# Editing a minibinder against an Fe/B12 periplasmic-binding domain-containing protein

The target was an Fe/B12 periplasmic-binding domain-containing protein from Streptomycetaceae.

Target sequence: MGYDVYITRRENWWDQEGGYISTAEWEAAVEADPDLVMVPIPEGWQGSTEPVAETVPGKAAESRSEPLWWRAGRIAAKNPSDAMVTTMCQVAKVLDARVQGDDGEYYEDGVLIDDGTGSLK

Starting binder: SNEEERKEKARILRKLIIRKFKMLRGKIIINTEAIIEILKNGGDVEDAKKILKELGEDIKEDVEEILKLFEEYEENQ

In silico complex, binder last:
Amino acid sequence: MGYDVYITRRENWWDQEGGYISTAEWEAAVEADPDLVMVPIPEGWQGSTEPVAETVPGKAAESRSEPLWWRAGRIAAKNPSDAMVTTMCQVAKVLDARVQGDDGEYYEDGVLIDDGTGSLK
Amino acid sequence: SNEEERKEKARILRKLIIRKFKMLRGKIIINTEAIIEILKNGGDVEDAKKILKELGEDIKEDVEEILKLFEEYEENQ
């Protein structure tokens, strides 16, 4: 059982069309963010992997490193902490994107601003 | 009236069921595309397997939820 949160340029993370975040844009946004670092590719590894970022070690001494995955033009986090949602919102600003939870909720500055139910009415 | 409430609930449930299928389709596409990309680029098979396992768990949960929504919808028909 889990709760995922996305950074997306699309209206909804589940949309098949709309804005796309490139890996280059993602990598640049991570490099610019003081709370994130790209996960190094192991030296023995011969292929590329989907770009993964994680929280900078030592900044969250009481919590584990939390990964962020680039997948199909958006960024995904599984069961993100409140702090990670806040970080995702910071990165989303750089990417000109929005942060949306699994059930369609939108977040700004780490705060739920839209519970995603309006379109169901 | 109770009739009007059931009609409104059924209408909302239908929209929600459709939305849940769109979400399910989205998860499948996102995660299968990620797996395919890993494999095409010679990426770590263990990463691909982990994505697949997590996708399977998510699909199972979504199907169970959608089936409950179908039952609720039928009760309000």

Every structure here was computed, as was every verdict on binding; nothing was measured.

## M23G/I30F/D47V/I51V

Our model suggested that M23G/I30F/D47V/I51V greatly hindered recognition of the target. In the binder's first helix, Met23 had rested against target Trp13, Trp14 and Asp103, and glycine left that patch nearly bare. Binder Phe30 traded target Trp13 and Ala72 for Tyr6, Arg71 and Ala76, both new valines met target Trp45, and the whole binder shifted. With four edits, we couldn't assign blame, so the starting design remained the incumbent, our best so far.

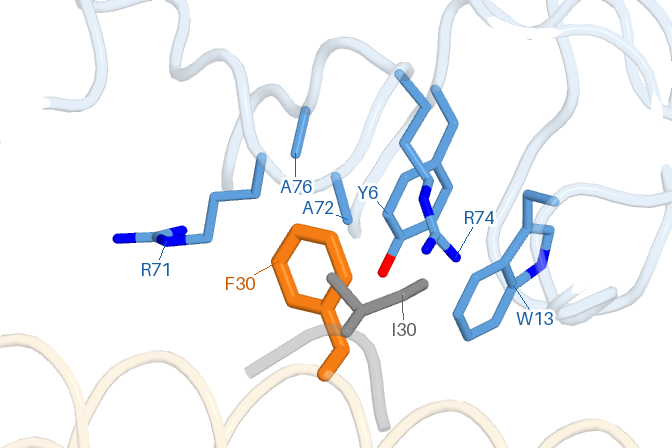
I30F, with the old side chain gray, the new one orange, and target Tyr6, Trp13, Arg71, Ala72, Arg74 and Ala76 blue. The close-ups each come from a single predicted structure, whose polar contacts are dashed; a bond that most other predictions lack is treated as absent in the text.

## K22I

Binding-wise, the K22I variant was predicted to be impaired. Isoleucine leaned on target Trp14, which the lysine had only grazed. But binder Arg19 lost its hold on that same ring, and binder Glu33 left target Ala72. Perhaps the new contact came at a better one's expense.

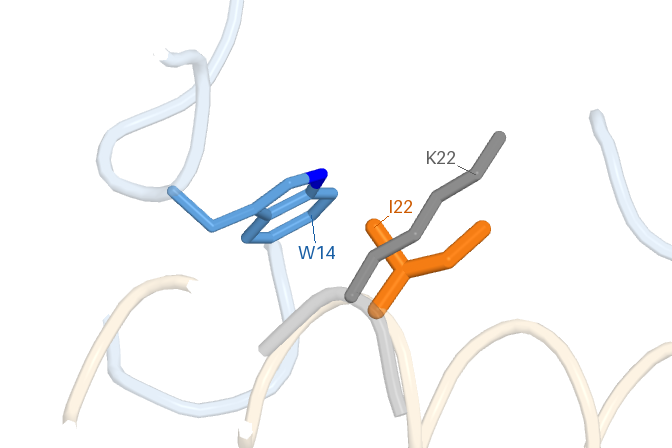
K22I beside target Trp14.

## M23W

When we made M23W, predicted binding went down sharply. Tryptophan kept methionine's contacts with target Trp13 and Trp14 and hydrogen-bonded to the backbone of target Asp102. Binder Lys27 gained polar contacts too, but the salt bridge from binder Lys20 to target Asp103 broke. The rigid ring was probably too bulky for this site.

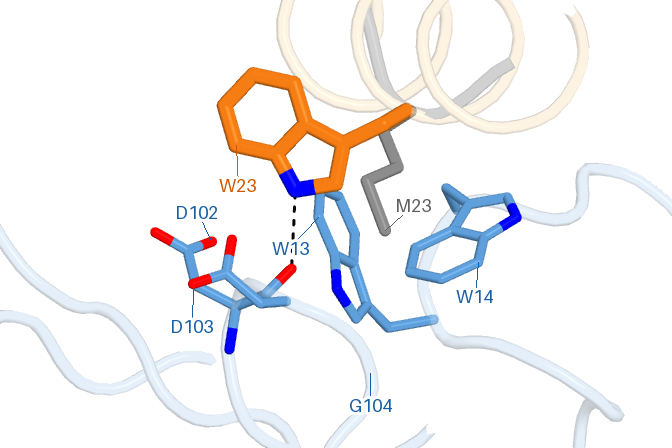
M23W among target Trp13, Trp14, Asp102, Asp103 and Gly104.

## R19L/R25M/A34N/E37L

The model suggested that R19L/R25M/A34N/E37L strongly hindered recognition. Binder Arg19 had hydrogen-bonded to target Ser119 and to the backbones of target Asp103 and Gly116. Leucine, with no polar tip, kept only the contact with target Trp14. Binder Asn34 gave up target Arg71 for a hydrogen bond to Glu50, while binder Met25 and Leu37 found no lasting partners. The arginine was my main suspect, though it wasn't isolated here.

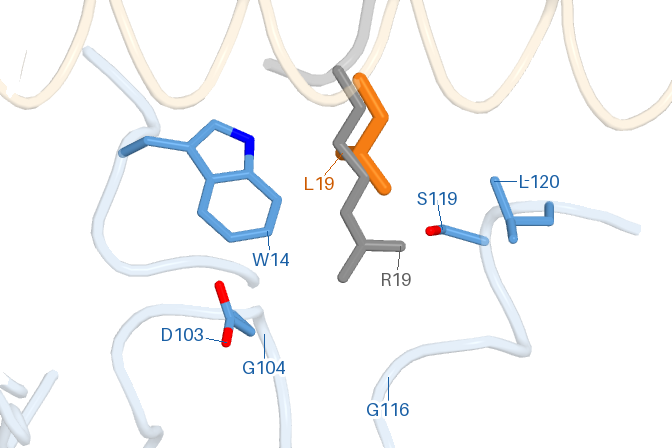
R19L with target Trp14, Asp103, Gly104, Gly116, Ser119 and Leu120.

## M23R/K27P/I30V/I38V

In binding terms, M23R/K27P/I30V/I38V was computed to be severely impaired. The model couldn't place this binder reliably, so we had no new contacts to read. Binder Met23, Lys27 and Ile30 had all touched target Trp13, and binder Ile38 had touched target Glu50. Changing them together, with a proline likely to disrupt the helix, may have dismantled the binding face.

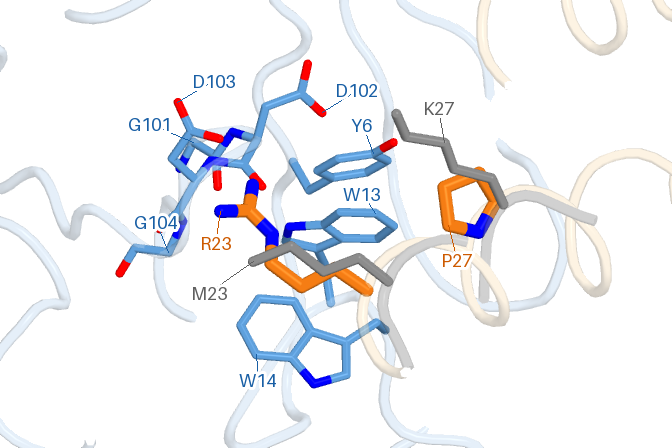
M23R and K27P, laid onto the earlier design's pose, near target Trp13, Trp14 and Asp103.

## R19I

With R19I alone, expected binding went down. Isoleucine touched target Ser119 but lost the arginine's hydrogen bonds and its contact with target Trp14. I took this to mean that the site needed reach and hydrogen-bond donors, which a short hydrocarbon cannot supply.

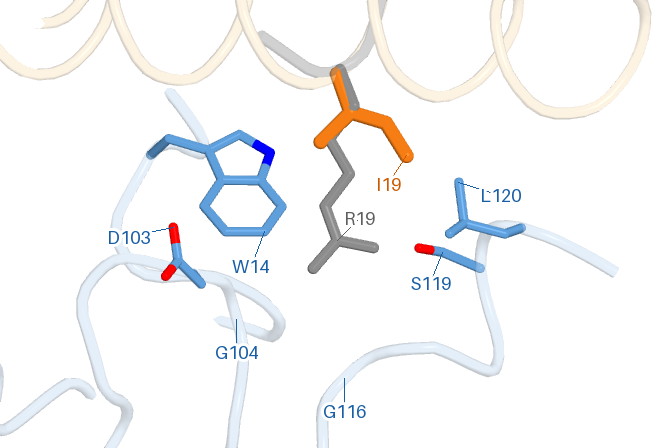
R19I with target Trp14, Asp103, Gly116 and Ser119.

## G42V

Our model suggested that G42V did not appreciably affect recognition. In the loop between the binder's helices, glycine had skimmed target Trp45 and Gly47, and valine merely brushed Trp45. Binder Glu33 and Ile38 lost their contacts, apparently at little cost. We kept the incumbent.

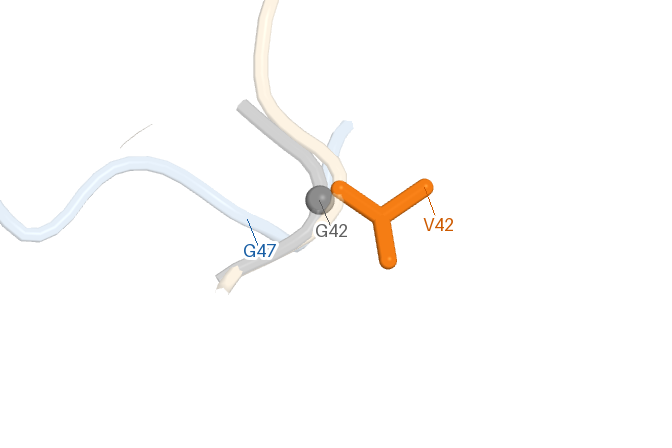
G42V near target Gly47.

## R25K/I29M/E33Y/N41Y

Predicted binding of the R25K/I29M/E33Y/N41Y variant was impaired. Binder Lys25 moved closer to target Gln16, and binder Met29 preserved its contact there, but binder Tyr33 hardly reached target Ala72. Binder Tyr41 lay against target Thr49, giving up a backbone hydrogen bond to Ser48. Binder Lys15 also lost its bond to target Lys121. The added bulk seemed not to repay those losses.

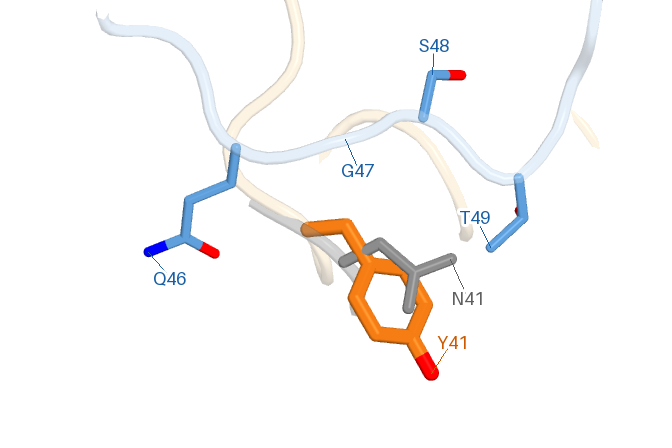
N41Y beside target Gln46, Gly47, Ser48 and Thr49.

## R25E/I29V/N31R/A34R

When we introduced R25E/I29V/N31R/A34R, modelled binding fell steeply. Binder Glu25 drifted from target Gln16, though binder Val29 stayed against it. Binder Arg31 swapped a hydrogen bond with target Arg71 for a salt bridge with Asp4. Now consider binder Arg34: it touched target Trp69, but put a positive charge beside Arg71, where a small alanine had sat. Repulsion there plausibly contributed.

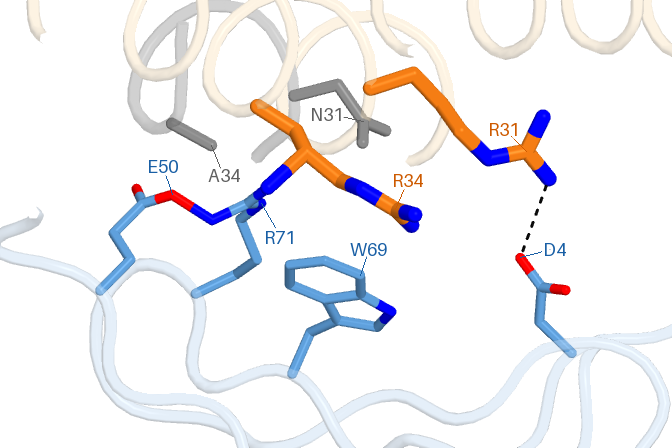
A34R and N31R with target Asp4, Glu50, Trp69 and Arg71.

## E37N

The model suggested that E37N enhanced recognition. Late in the binder's first helix, Glu37 had hovered near target Glu50, one acid facing another. Asparagine settled against Glu50 and hydrogen-bonded to it. Replacing a like charge with a neutral donor apparently outweighed the contacts lost by binder Asn31, Glu33 and Ile38. This variant became the incumbent.

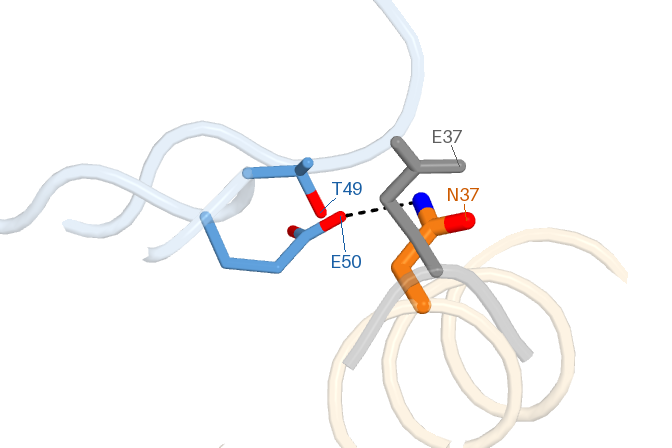
E37N beside target Thr49 and Glu50.

## I38T

Binding-wise, I38T was predicted to be essentially unchanged. Binder position 38 no longer had a steady partner, and threonine found none either. Binder Asp44 slipped off target Trp45 without evident penalty, and we left the edit behind.

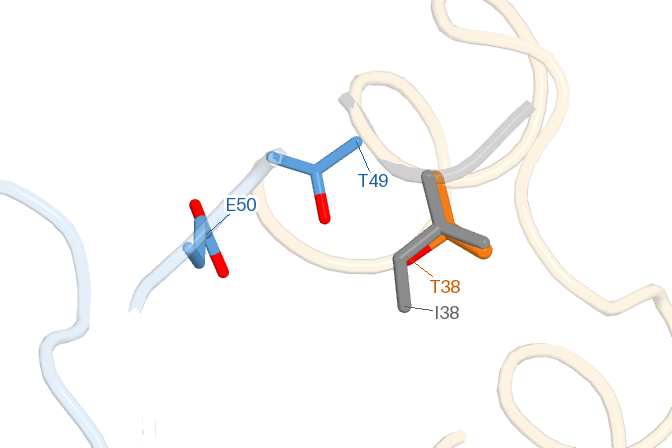
I38T near target Thr49 and Glu50.

## R19I with Asn37 in place

When we made R19I in the new incumbent, predicted binding went down. Once again, isoleucine touched only target Ser119 and the arginine's hydrogen bonds vanished; binder Asp44 also left target Trp45. Seeing the decline in both backgrounds strengthened the case for arginine.

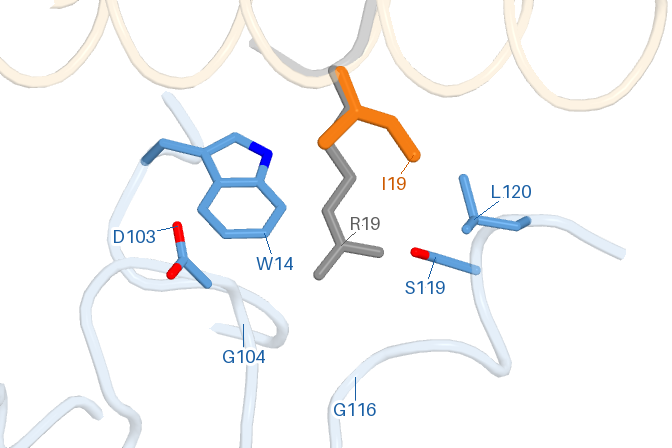
R19I with target Trp14, Asp103, Gly116 and Ser119.

## E61W

Our model suggested that E61W made little difference to recognition. In the binder's second helix, tryptophan lay against target Met1, just as glutamate had. A larger ring brought no new partner, and we kept the glutamate.

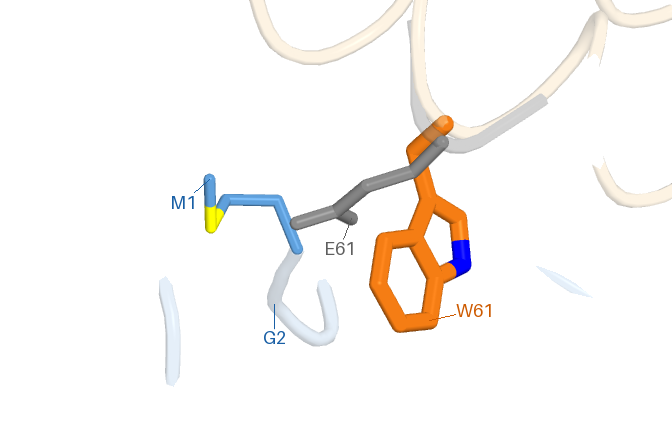
E61W beside target Met1 and Gly2.

## L16Y

For binding, the L16Y variant was computed to be about unchanged. Tyrosine preserved leucine's contact with target Leu120 and reached target Asp103 with a hydrogen bond. You might have expected a gain, and the contacts didn't explain its absence. Leucine stayed.

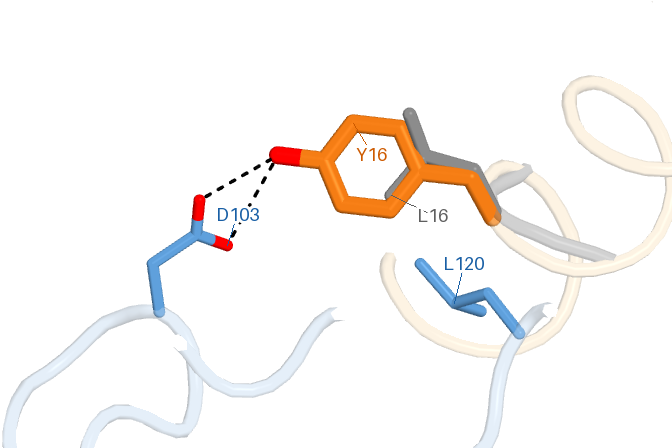
L16Y with target Asp103 and Leu120.

## M23Q/G26A/D44P/E54D

With M23Q/G26A/D44P/E54D, expected binding went up. Binder Gln23 stayed against target Trp13 and Trp14, exchanging methionine's Asp103 contact for a hydrogen bond to the Asp102 backbone. Binder Ala26 set a methyl group against target Trp14, which glycine had scarcely touched; alanine also favors a helix. Binder Pro44 and Asp54 kept their predecessors' partners, target Trp45 and Lys78. Elsewhere, binder Arg25 hydrogen-bonded to target Gln16, and binder Glu61 to the backbone of target Gly2. No single edit could claim the credit, and all four entered the incumbent.

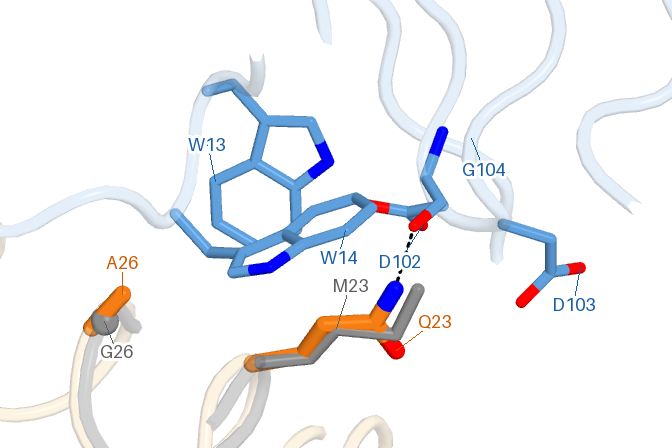
M23Q and G26A with target Trp13, Trp14, Asp102 and Asp103.

## K27L/N31D/N37D/P44I

The model suggested that K27L/N31D/N37D/P44I badly hindered recognition. Binder Asp37 put a negative charge back beside target Glu50, in place of a hydrogen bond. Binder Leu27 loosened its contact with target Trp13, and binder Arg25 lost its bond to target Gln16. Binder Asp31 remained marginal, and binder Ile44 still met target Trp45. Charge repulsion fitted what E37N had shown, though it needn't have been the whole story.

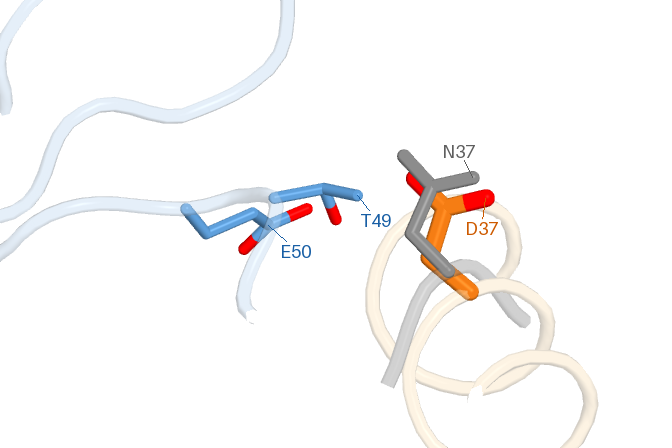
N37D beside target Thr49 and Glu50.

## Q23M

Binding-wise, Q23M was predicted to be practically unchanged. Methionine held both target tryptophans and regained target Asp103, while the Asp102 hydrogen bond disappeared, as did binder Arg19's bond to Asp103. So either flexible, unbranched side chain seemed to serve, and the earlier gain probably came from among G26A, D44P and E54D. We kept glutamine.

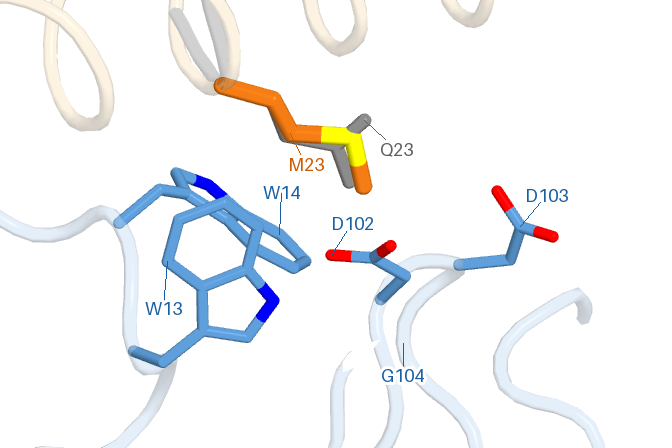
Q23M among target Trp13, Trp14, Asp102 and Asp103.

## I51M

When we made I51M, predicted binding stayed put. In the binder's second helix, both side chains only grazed target Arg71. A new backbone hydrogen bond from binder Asn41 to target Gln46 brought no clear benefit, and the incumbent stood.

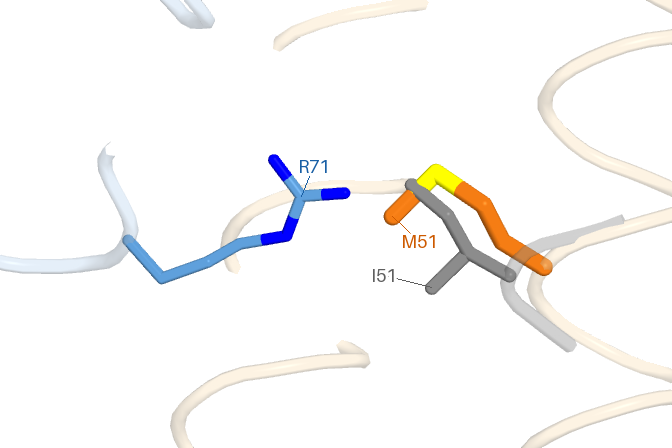
I51M near target Arg71.

## The resulting design

The best design overall carried M23Q/G26A/E37N/D44P/E54D. It was predicted to bind far better than the start, with a confidently modelled interface.

Final binder: SNEEERKEKARILRKLIIRKFKQLRAKIIINTEAIINILKNGGPVEDAKKILKDLGEDIKEDVEEILKLFEEYEENQ

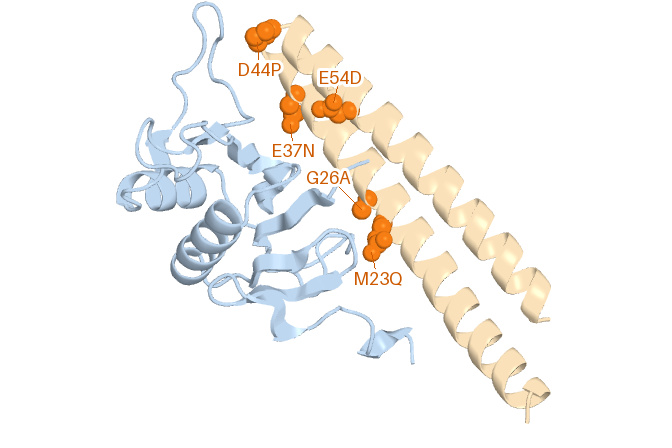
The final complex, with the target pale blue, the binder pale orange, and side chains that differ from the start as orange spheres.

## What this target wanted

So what did the predictions favor? The binder's first helix carried most of the interface. Position 19 called for arginine, donating hydrogen bonds to target Asp103, Gly116 and Ser119, with binder Lys20 pairing with Asp103 alongside. Against target Trp13 and Trp14, binder position 23 suited glutamine or methionine, accompanied by Ala26, Lys27 and Ile30. Binder position 37 favored neutral asparagine facing target Glu50, next to a small Ala34.

Around that core, binder Lys15 and Leu16 covered target Leu120, binder Arg25 met target Gln16, binder Pro44 met target Trp45, and binder Asp54 and Asp58 lay by target Lys78. Binder positions 16, 38, 42, 51 and 61 each tolerated the single edit tried, without gaining from it.

The predictions argued against hydrophobic replacements for binder Arg19, isoleucine at 22, tryptophan at 23 and an acid at 37. More tentatively, since these came in groups, they discouraged proline within the first helix and a positive charge beside target Arg71.